The target was the tRNA (adenine(58)-N(1))-methyltransferase catalytic subunit TRM61 C-terminal domain-containing protein.

Target sequence: MLEVGSGSGALTIILALAVGREGKVYSFERRKEFMENARENVRRAGLEERVEFFNMDPALEGFPVGELDAAFVDVPEPWTLAGPVHEALAGGGRWVSLSPTIEQVQMTFDALEEGFVRLKCVEIFEREMLVRRGKTRPRERMVSHTGYLVTASKVKEK

Starting binder sequence: RFYFELLLEAIDYLFPGDSDGLREALREFLDNSGDDDNLEEDIKEAVEEILEIIERRRRRRRRRR

Computed backbone of the complex, before any changes:
Amino acid sequence: MLEVGSGSGALTIILALAVGREGKVYSFERRKEFMENARENVRRAGLEERVEFFNMDPALEGFPVGELDAAFVDVPEPWTLAGPVHEALAGGGRWVSLSPTIEQVQMTFDALEEGFVRLKCVEIFEREMLVRRGKTRPRERMVSHTGYLVTASKVKEK
Amino acid sequence: RFYFELLLEAIDYLFPGDSDGLREALREFLDNSGDDDNLEEDIKEAVEEILEIIERRRRRRRRRR
């Protein structure tokens, strides 16, 4: 699978656990210092055999791997990766990205519209109910939302 | 907490039908890392939060039989 945006390596470790012993995570980080920190964290976790790091910007350079089944795009502008990720995924390969605003979700949907199907955006939040006899209502302030999850699947060509 | 809820939804989408495998991998990771003082605590906390969410979802399914 692809991870775009290695960050501290915390997500990379979780993805390495999710792909299992026979899986592989290809993690891309354009900032060398951040990539080296993520690599060290993965090494300390004992998962370095499942992860390969690349110091590059795949939005500009494309991916050096292909026929993959999953991509986790964790960068501020995920819509810039829609084309390169489409090239790197096998048919039926899956995209996920997280965005903090609806405008960013819309830009991501627009970029995914050609070549991806089953586009979906979800939000998860909790709203406390104030329960009183005759005056039950939602609390005025909700717990702050965590952002929006965008999911899609690469179209299968036959 | 809600970030980890979203993250788990993302992982479930990428790896459908593999939630039991992920749960076991996270448990094994925490069991092995409990003796390792060099691993960043924030990473252990993230894995613990995700595992707690998975375990809560399993309890809710069992109550609905």

All structures and binding changes described here were computed from modelled interfaces, not measured.

The first trial was I50Y, in the binder's third helix, where Ile50 packed against the target's Ile14. Predicted affinity fell relative to the parent sequence, the best design so far. Tyrosine kept that contact, but the binder's Glu5 left target Ile124 and approached target Glu126, so repulsion between like charges may have contributed.

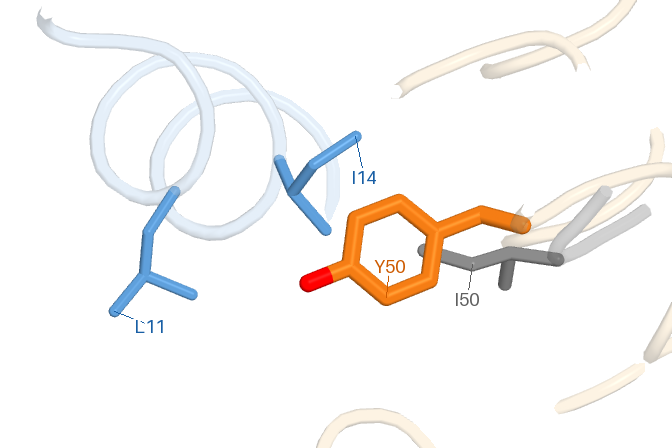
I50Y beside target Leu11 and Ile14, with the old side chain gray, the new one orange and target residues blue. The close-ups each come from a single predicted structure, whose polar contacts are dashed; only those that persist from model to model count as bonds in the text.

Next came Y13R+F29Y. Tyr13, in the first helix, lay against target Arg94, Val96, Thr151 and Ala152 and hydrogen-bonded to Arg94, Ala152 and Ser153. Phe29, in the second, covered target Ile13, Leu17 and Ala45. The predicted loss was large, and the binder could not be placed reliably. Charge beside Arg94 or a hydroxyl on a nonpolar patch could each have been responsible.

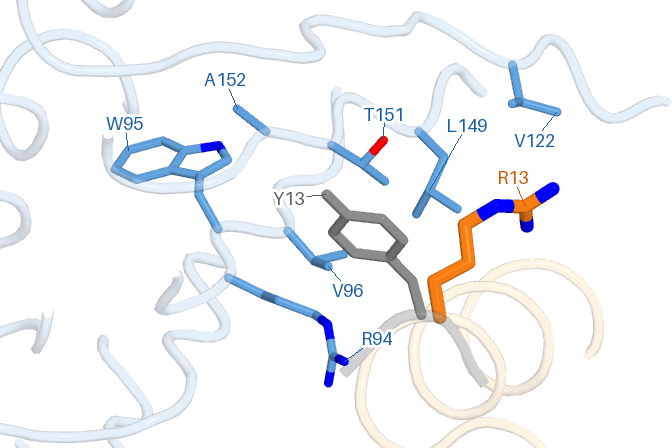
Y13R with target Arg94, Val96, Thr151 and Ala152.

Y3H altered the N-terminal loop, where Tyr3 only grazed target Leu98 and Thr146. Predicted affinity rose, and the change was kept. Histidine packed against Thr146, suggesting that the smaller ring settled more easily against this target loop.

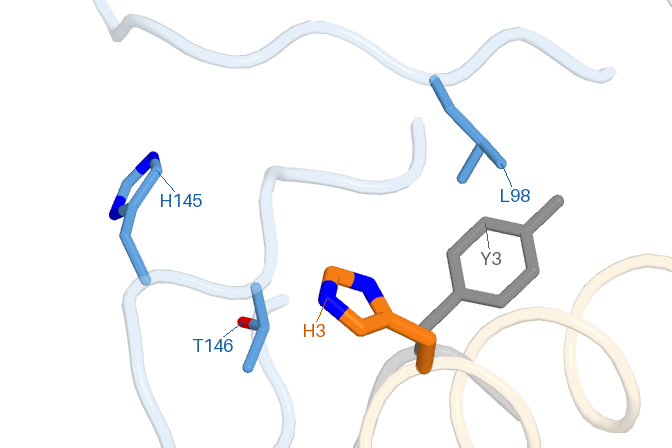
Y3H near target Leu98, His145 and Thr146.

F2L replaced the neighbouring phenylalanine, which in this parent sequence just brushed target Thr146. Predicted affinity held steady, and Phe2 stayed. Leucine reached target Phe125 and Val143, while the binder's Glu9 lost target Ile124, perhaps an even trade.

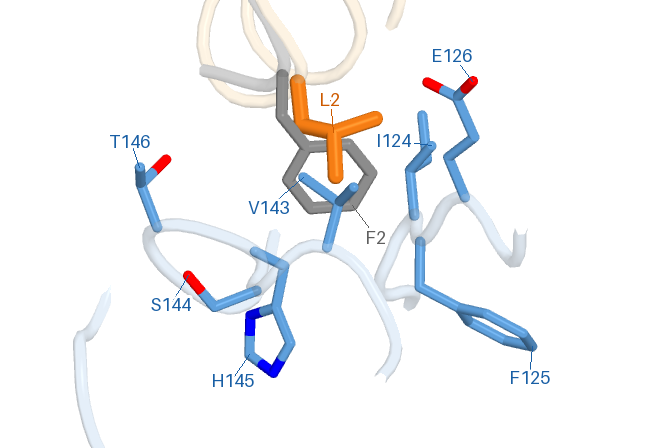
F2L with target Phe125, Val143 and Thr146.

L7K+L14E changed two leucines of the first helix. Leu7 rested on target Leu11 and Phe72, and Leu14 on target Ala70, Ala71, Phe72, Arg94 and Val96. Predicted affinity fell sharply, with no dependable binding geometry. Burying charge on this largely hydrophobic surface was probably costly, although the two changes could not be separated.

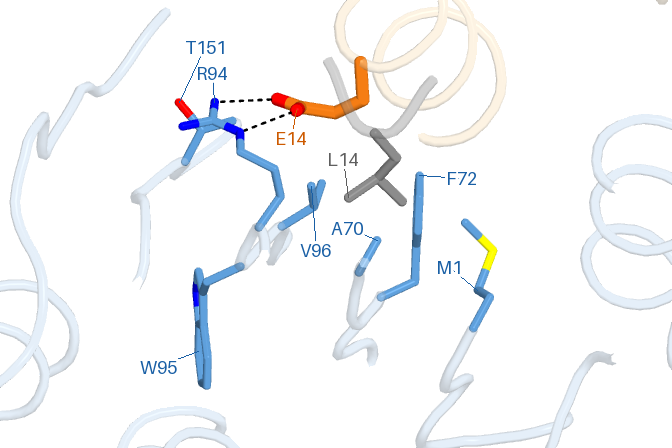
L14E among target Ala70, Phe72, Arg94 and Val96.

With R1H, the binder's first residue, which had no consistent target contact, became histidine. The predicted effect was negligible, and the parent sequence stood. Histidine only skimmed target Glu126, as might be expected of a loose chain end.

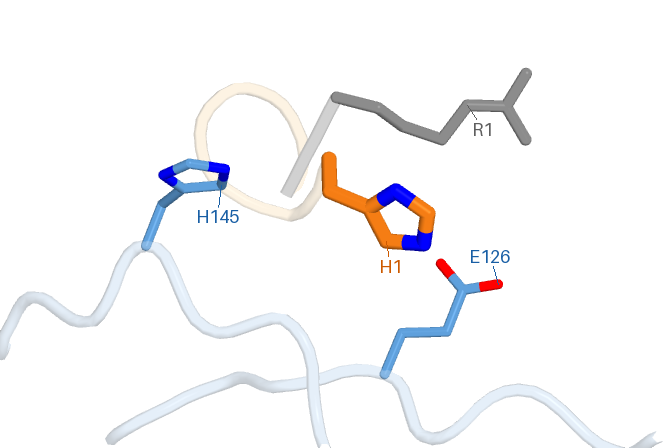
R1H near target Glu126 and His145.

L7Q revisited the leucine lying on target Leu11 and Phe72. The result was a predicted gain, and Gln7 was carried forward. Glutamine touched target Leu11, Phe72 and Leu98 only lightly, while binder Leu6 and Ile50 lost target Leu149 and Ile14, respectively. The contacts did not explain the gain, but this position evidently tolerated a neutral polar side chain.

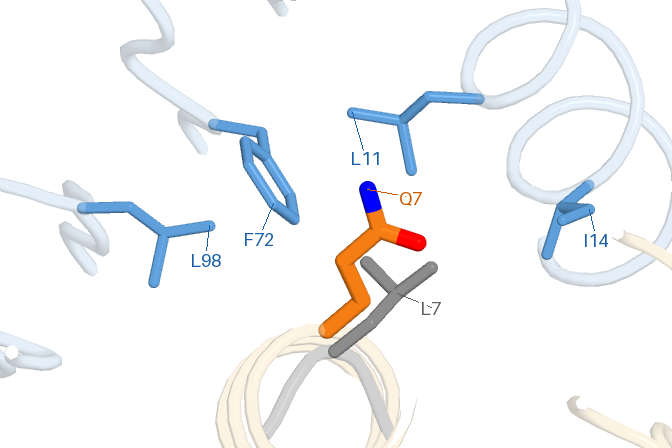
L7Q with target Leu11, Phe72 and Leu98.

L39R fell in the loop before the third helix, where Leu39 packed on target Arg44 and Ala45. A large predicted loss followed. The new arginine barely reached Arg44, and several first-helix contacts disappeared. Exchanging a nonpolar partner of Arg44 for another positive charge likely unsettled the fit.

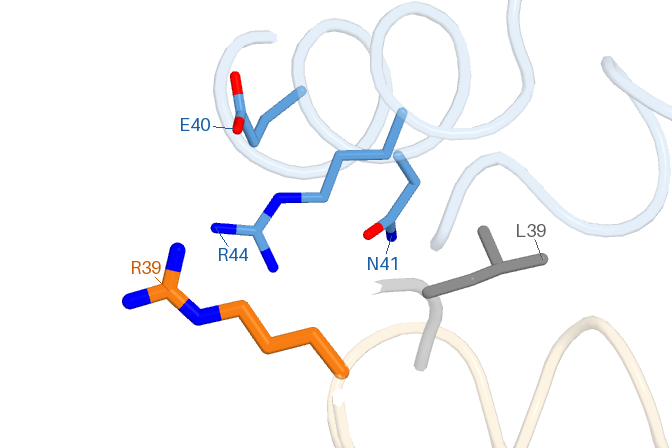
L39R near target Asn41 and Arg44, with the old binder overlaid on the new pose.

The next trial was F2L+I11A. Phe2 now contacted target Glu126, Val143 and His145, with a backbone hydrogen bond to the histidine. Ile11, in the first helix, lightly touched target Leu11, Ile14, Leu15, Ala18 and Phe72. Predicted affinity dropped steeply, and the binder's placement became uncertain. F2L had been neutral in an earlier parent sequence, so suspicion fell on the space left by alanine.

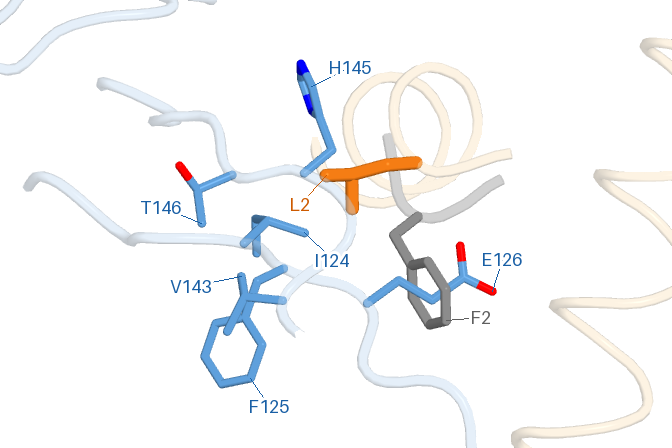
F2L beside target Glu126, Val143 and His145.

I11G+L39F removed that same lightly touching isoleucine side chain and enlarged the leucine on target Arg44 and Ala45. This gave a large predicted loss and no trustworthy model of the complex. Glycine could have weakened the helix and left a cavity, or phenylalanine could have crowded the loop.

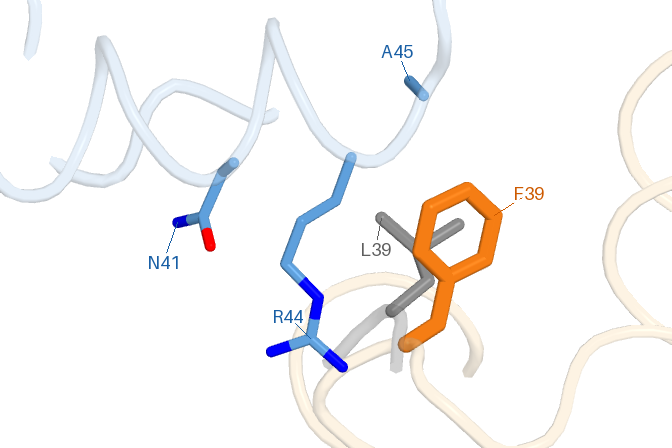
L39F with target Asn41, Arg44 and Ala45.

Both changes in L22I+N32R lay in the second helix, where Leu22 packed on target Ala18 and Asn32 had no lasting target contact. Predicted affinity rose, and both entered the parent sequence. Ile22 retained Ala18, and Arg32 hydrogen-bonded to the backbone of target Ala45. The binder's Phe2 also moved onto target Leu98, Ser99 and Pro100. Arginine's long reach offered a plausible explanation, but neither change was tested alone.

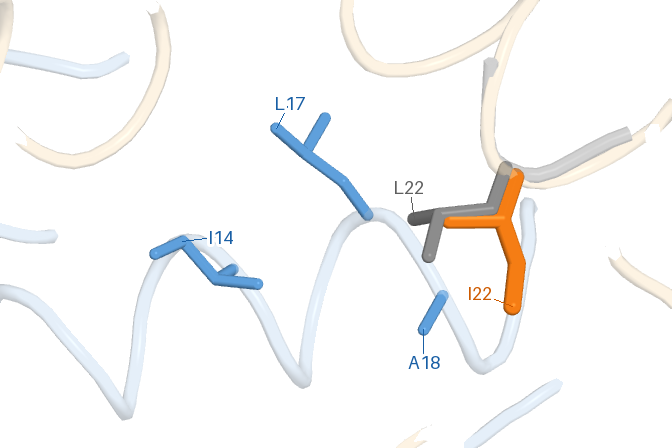
L22I beside target Ile14, Leu17 and Ala18.

L6M replaced a first-helix leucine that sat against target Ile124 and Gly147. Predicted affinity fell. Methionine kept those partners and added target Leu98 and Tyr148, while Phe2 left its patch around target Pro100. The longer, more flexible side chain may have competed with Phe2 for Leu98.

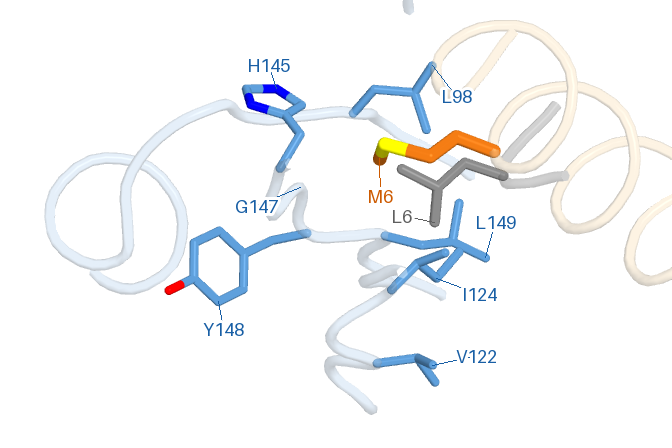
L6M among target Leu98, Ile124, Gly147 and Tyr148.

F2L+L6M combined that change at Leu6 with replacement of Phe2, which lay on target Leu98, Ser99, Pro100, Thr146 and Gly147. The pair produced a predicted loss. Met6 made the same contacts as before, and Leu2 turned toward target Ile124, Phe125, His145 and Thr146. A smaller residue at position 2 apparently did not make up for the methionine.

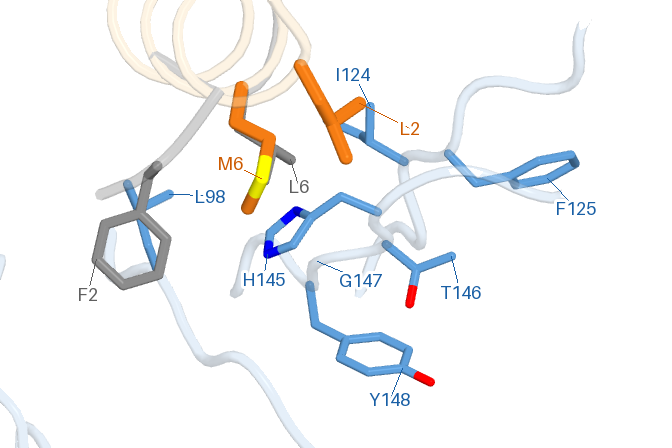
F2L+L6M with target Leu98, Ile124, Phe125 and His145, the old binder overlaid on the new pose.

N38I changed a loop asparagine that made a backbone hydrogen bond with target Arg44. The fall in predicted affinity was large. Isoleucine packed against Arg44, but the hydrogen bond was gone. Asparagine readily adopts backbone angles that β-branched residues resist, so the loop may have lost the shape that presented it.

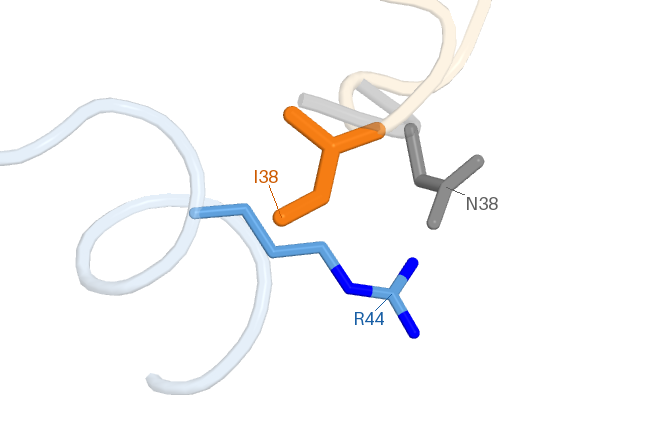
N38I next to target Arg44.

I11V trimmed a methyl group from Ile11, which at this stage only brushed target Ile14 and Leu15. Predicted affinity fell heavily. Valine still grazed both, along with target Leu11 and Phe72, so the contacts gave little explanation. Together with the alanine and glycine trials, this suggested that isoleucine's bulk mattered, perhaps for the binder's own packing.

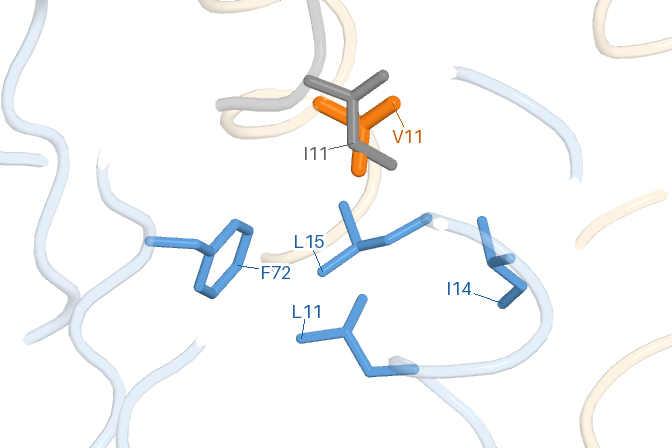
I11V with target Leu11, Ile14, Leu15 and Phe72.

E5R+I11V paired the same trimming with a charge reversal at Glu5, a first-helix residue resting on target Ile124 and His145. There was a large predicted loss. Arg5 formed a salt bridge with target Glu126, while Val11 made only glancing contacts. Since I11V alone had been enough for a large loss, the value of the salt bridge remained unclear.

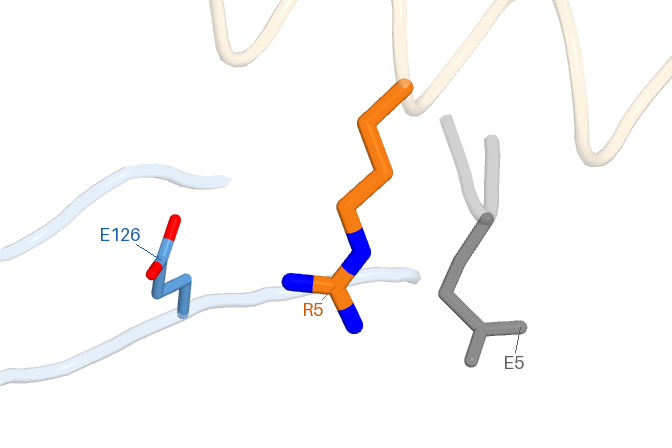
E5R and target Glu126, with the old binder overlaid on the new pose.

L26T was made in the second helix, where Leu26 packed on target Leu17. Predicted affinity dropped markedly. Threonine scarcely reached target Ile14 and Leu17. Being shorter, more polar and less suited to a helix, it probably covered this hydrophobic surface poorly.

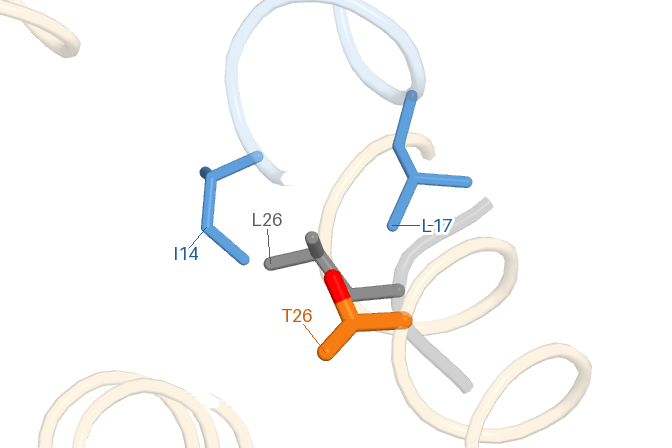
L26T beside target Ile14 and Leu17.

R1S returned to the terminal arginine, now just touching target Thr146. Predicted affinity was essentially unchanged, and Arg1 remained. Serine made no stable contact. Phe2 left target Leu98, Ser99 and Pro100 here too, without penalty, which cautioned against blaming that shift for the earlier losses.

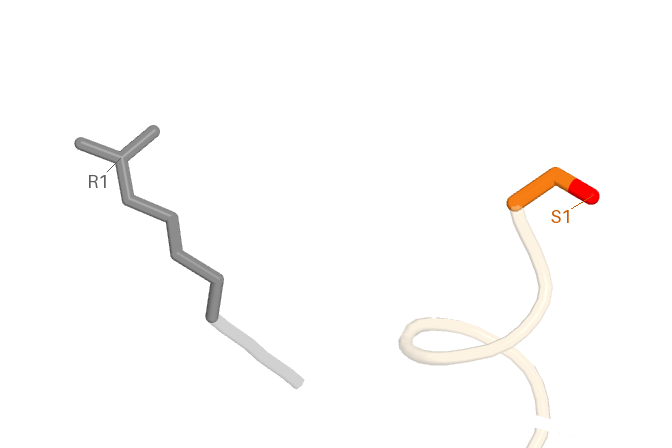
R1S, with the old binder overlaid on the new pose and no target residue close enough to draw.

Y13L replaced the tyrosine that lay across target Arg94, Val96, Thr151 and Ala152 and hydrogen-bonded to Arg94, Ala152 and Ser153. The predicted loss was large, and no reliable arrangement of the complex emerged. Like arginine earlier, leucine lacked the flat ring and its hydroxyl, suggesting that this site needed more than a hydrophobic side chain.

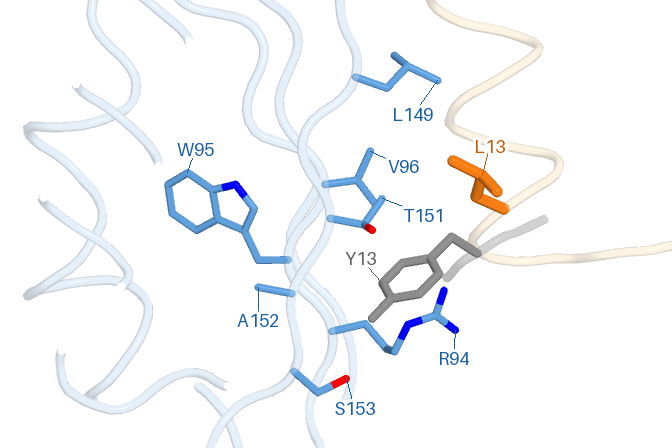
Y13L with target Arg94, Val96, Ala152 and Ser153.

The best design overall carried Y3H+L7Q+L22I+N32R. It showed a large predicted gain over the starting binder, and its interface was modelled with confidence.

Final binder sequence: RFHFELQLEAIDYLFPGDSDGIREALREFLDRSGDDDNLEEDIKEAVEEILEIIERRRRRRRRRR

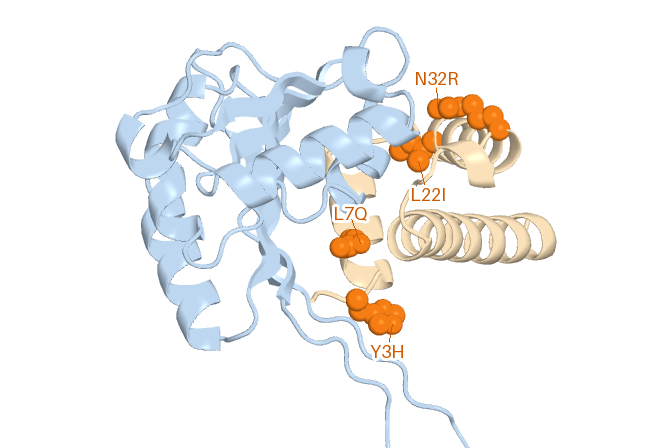
The final complex, with the target pale blue, the binder pale orange and the side chains that differ from the start shown as orange spheres.

Against this target, the predictions favored a first helix that laid Ala10, Tyr13 and Leu14 on the strands around target Phe72, Arg94 and Val96, with tyrosine supplying both packing and hydrogen bonds. They preferred leucine to methionine at binder position 6 and isoleucine to valine at 11, despite its light contacts. Nonpolar side chains at binder positions 22, 26, 29 and 43 covered the target's helical face around Ile13, Leu17 and Ala18, while Asn38 and Leu39 held the binder's loop near target Arg44 and Ala45.

Polar changes were favored at the margins: His3, which ended up hydrogen-bonded to target His145, Gln7, and Arg32, though the last only in company with Ile22. Binder position 1 was permissive, and position 2 accepted leucine as a single change. The predictions argued against replacing Tyr13, shrinking Ile11 or Leu26, and placing isoleucine at 38, arginine at 39 or tyrosine at 50. Adding charge over the target's hydrophobic strands also looked unfavorable, though it was tried only in paired changes.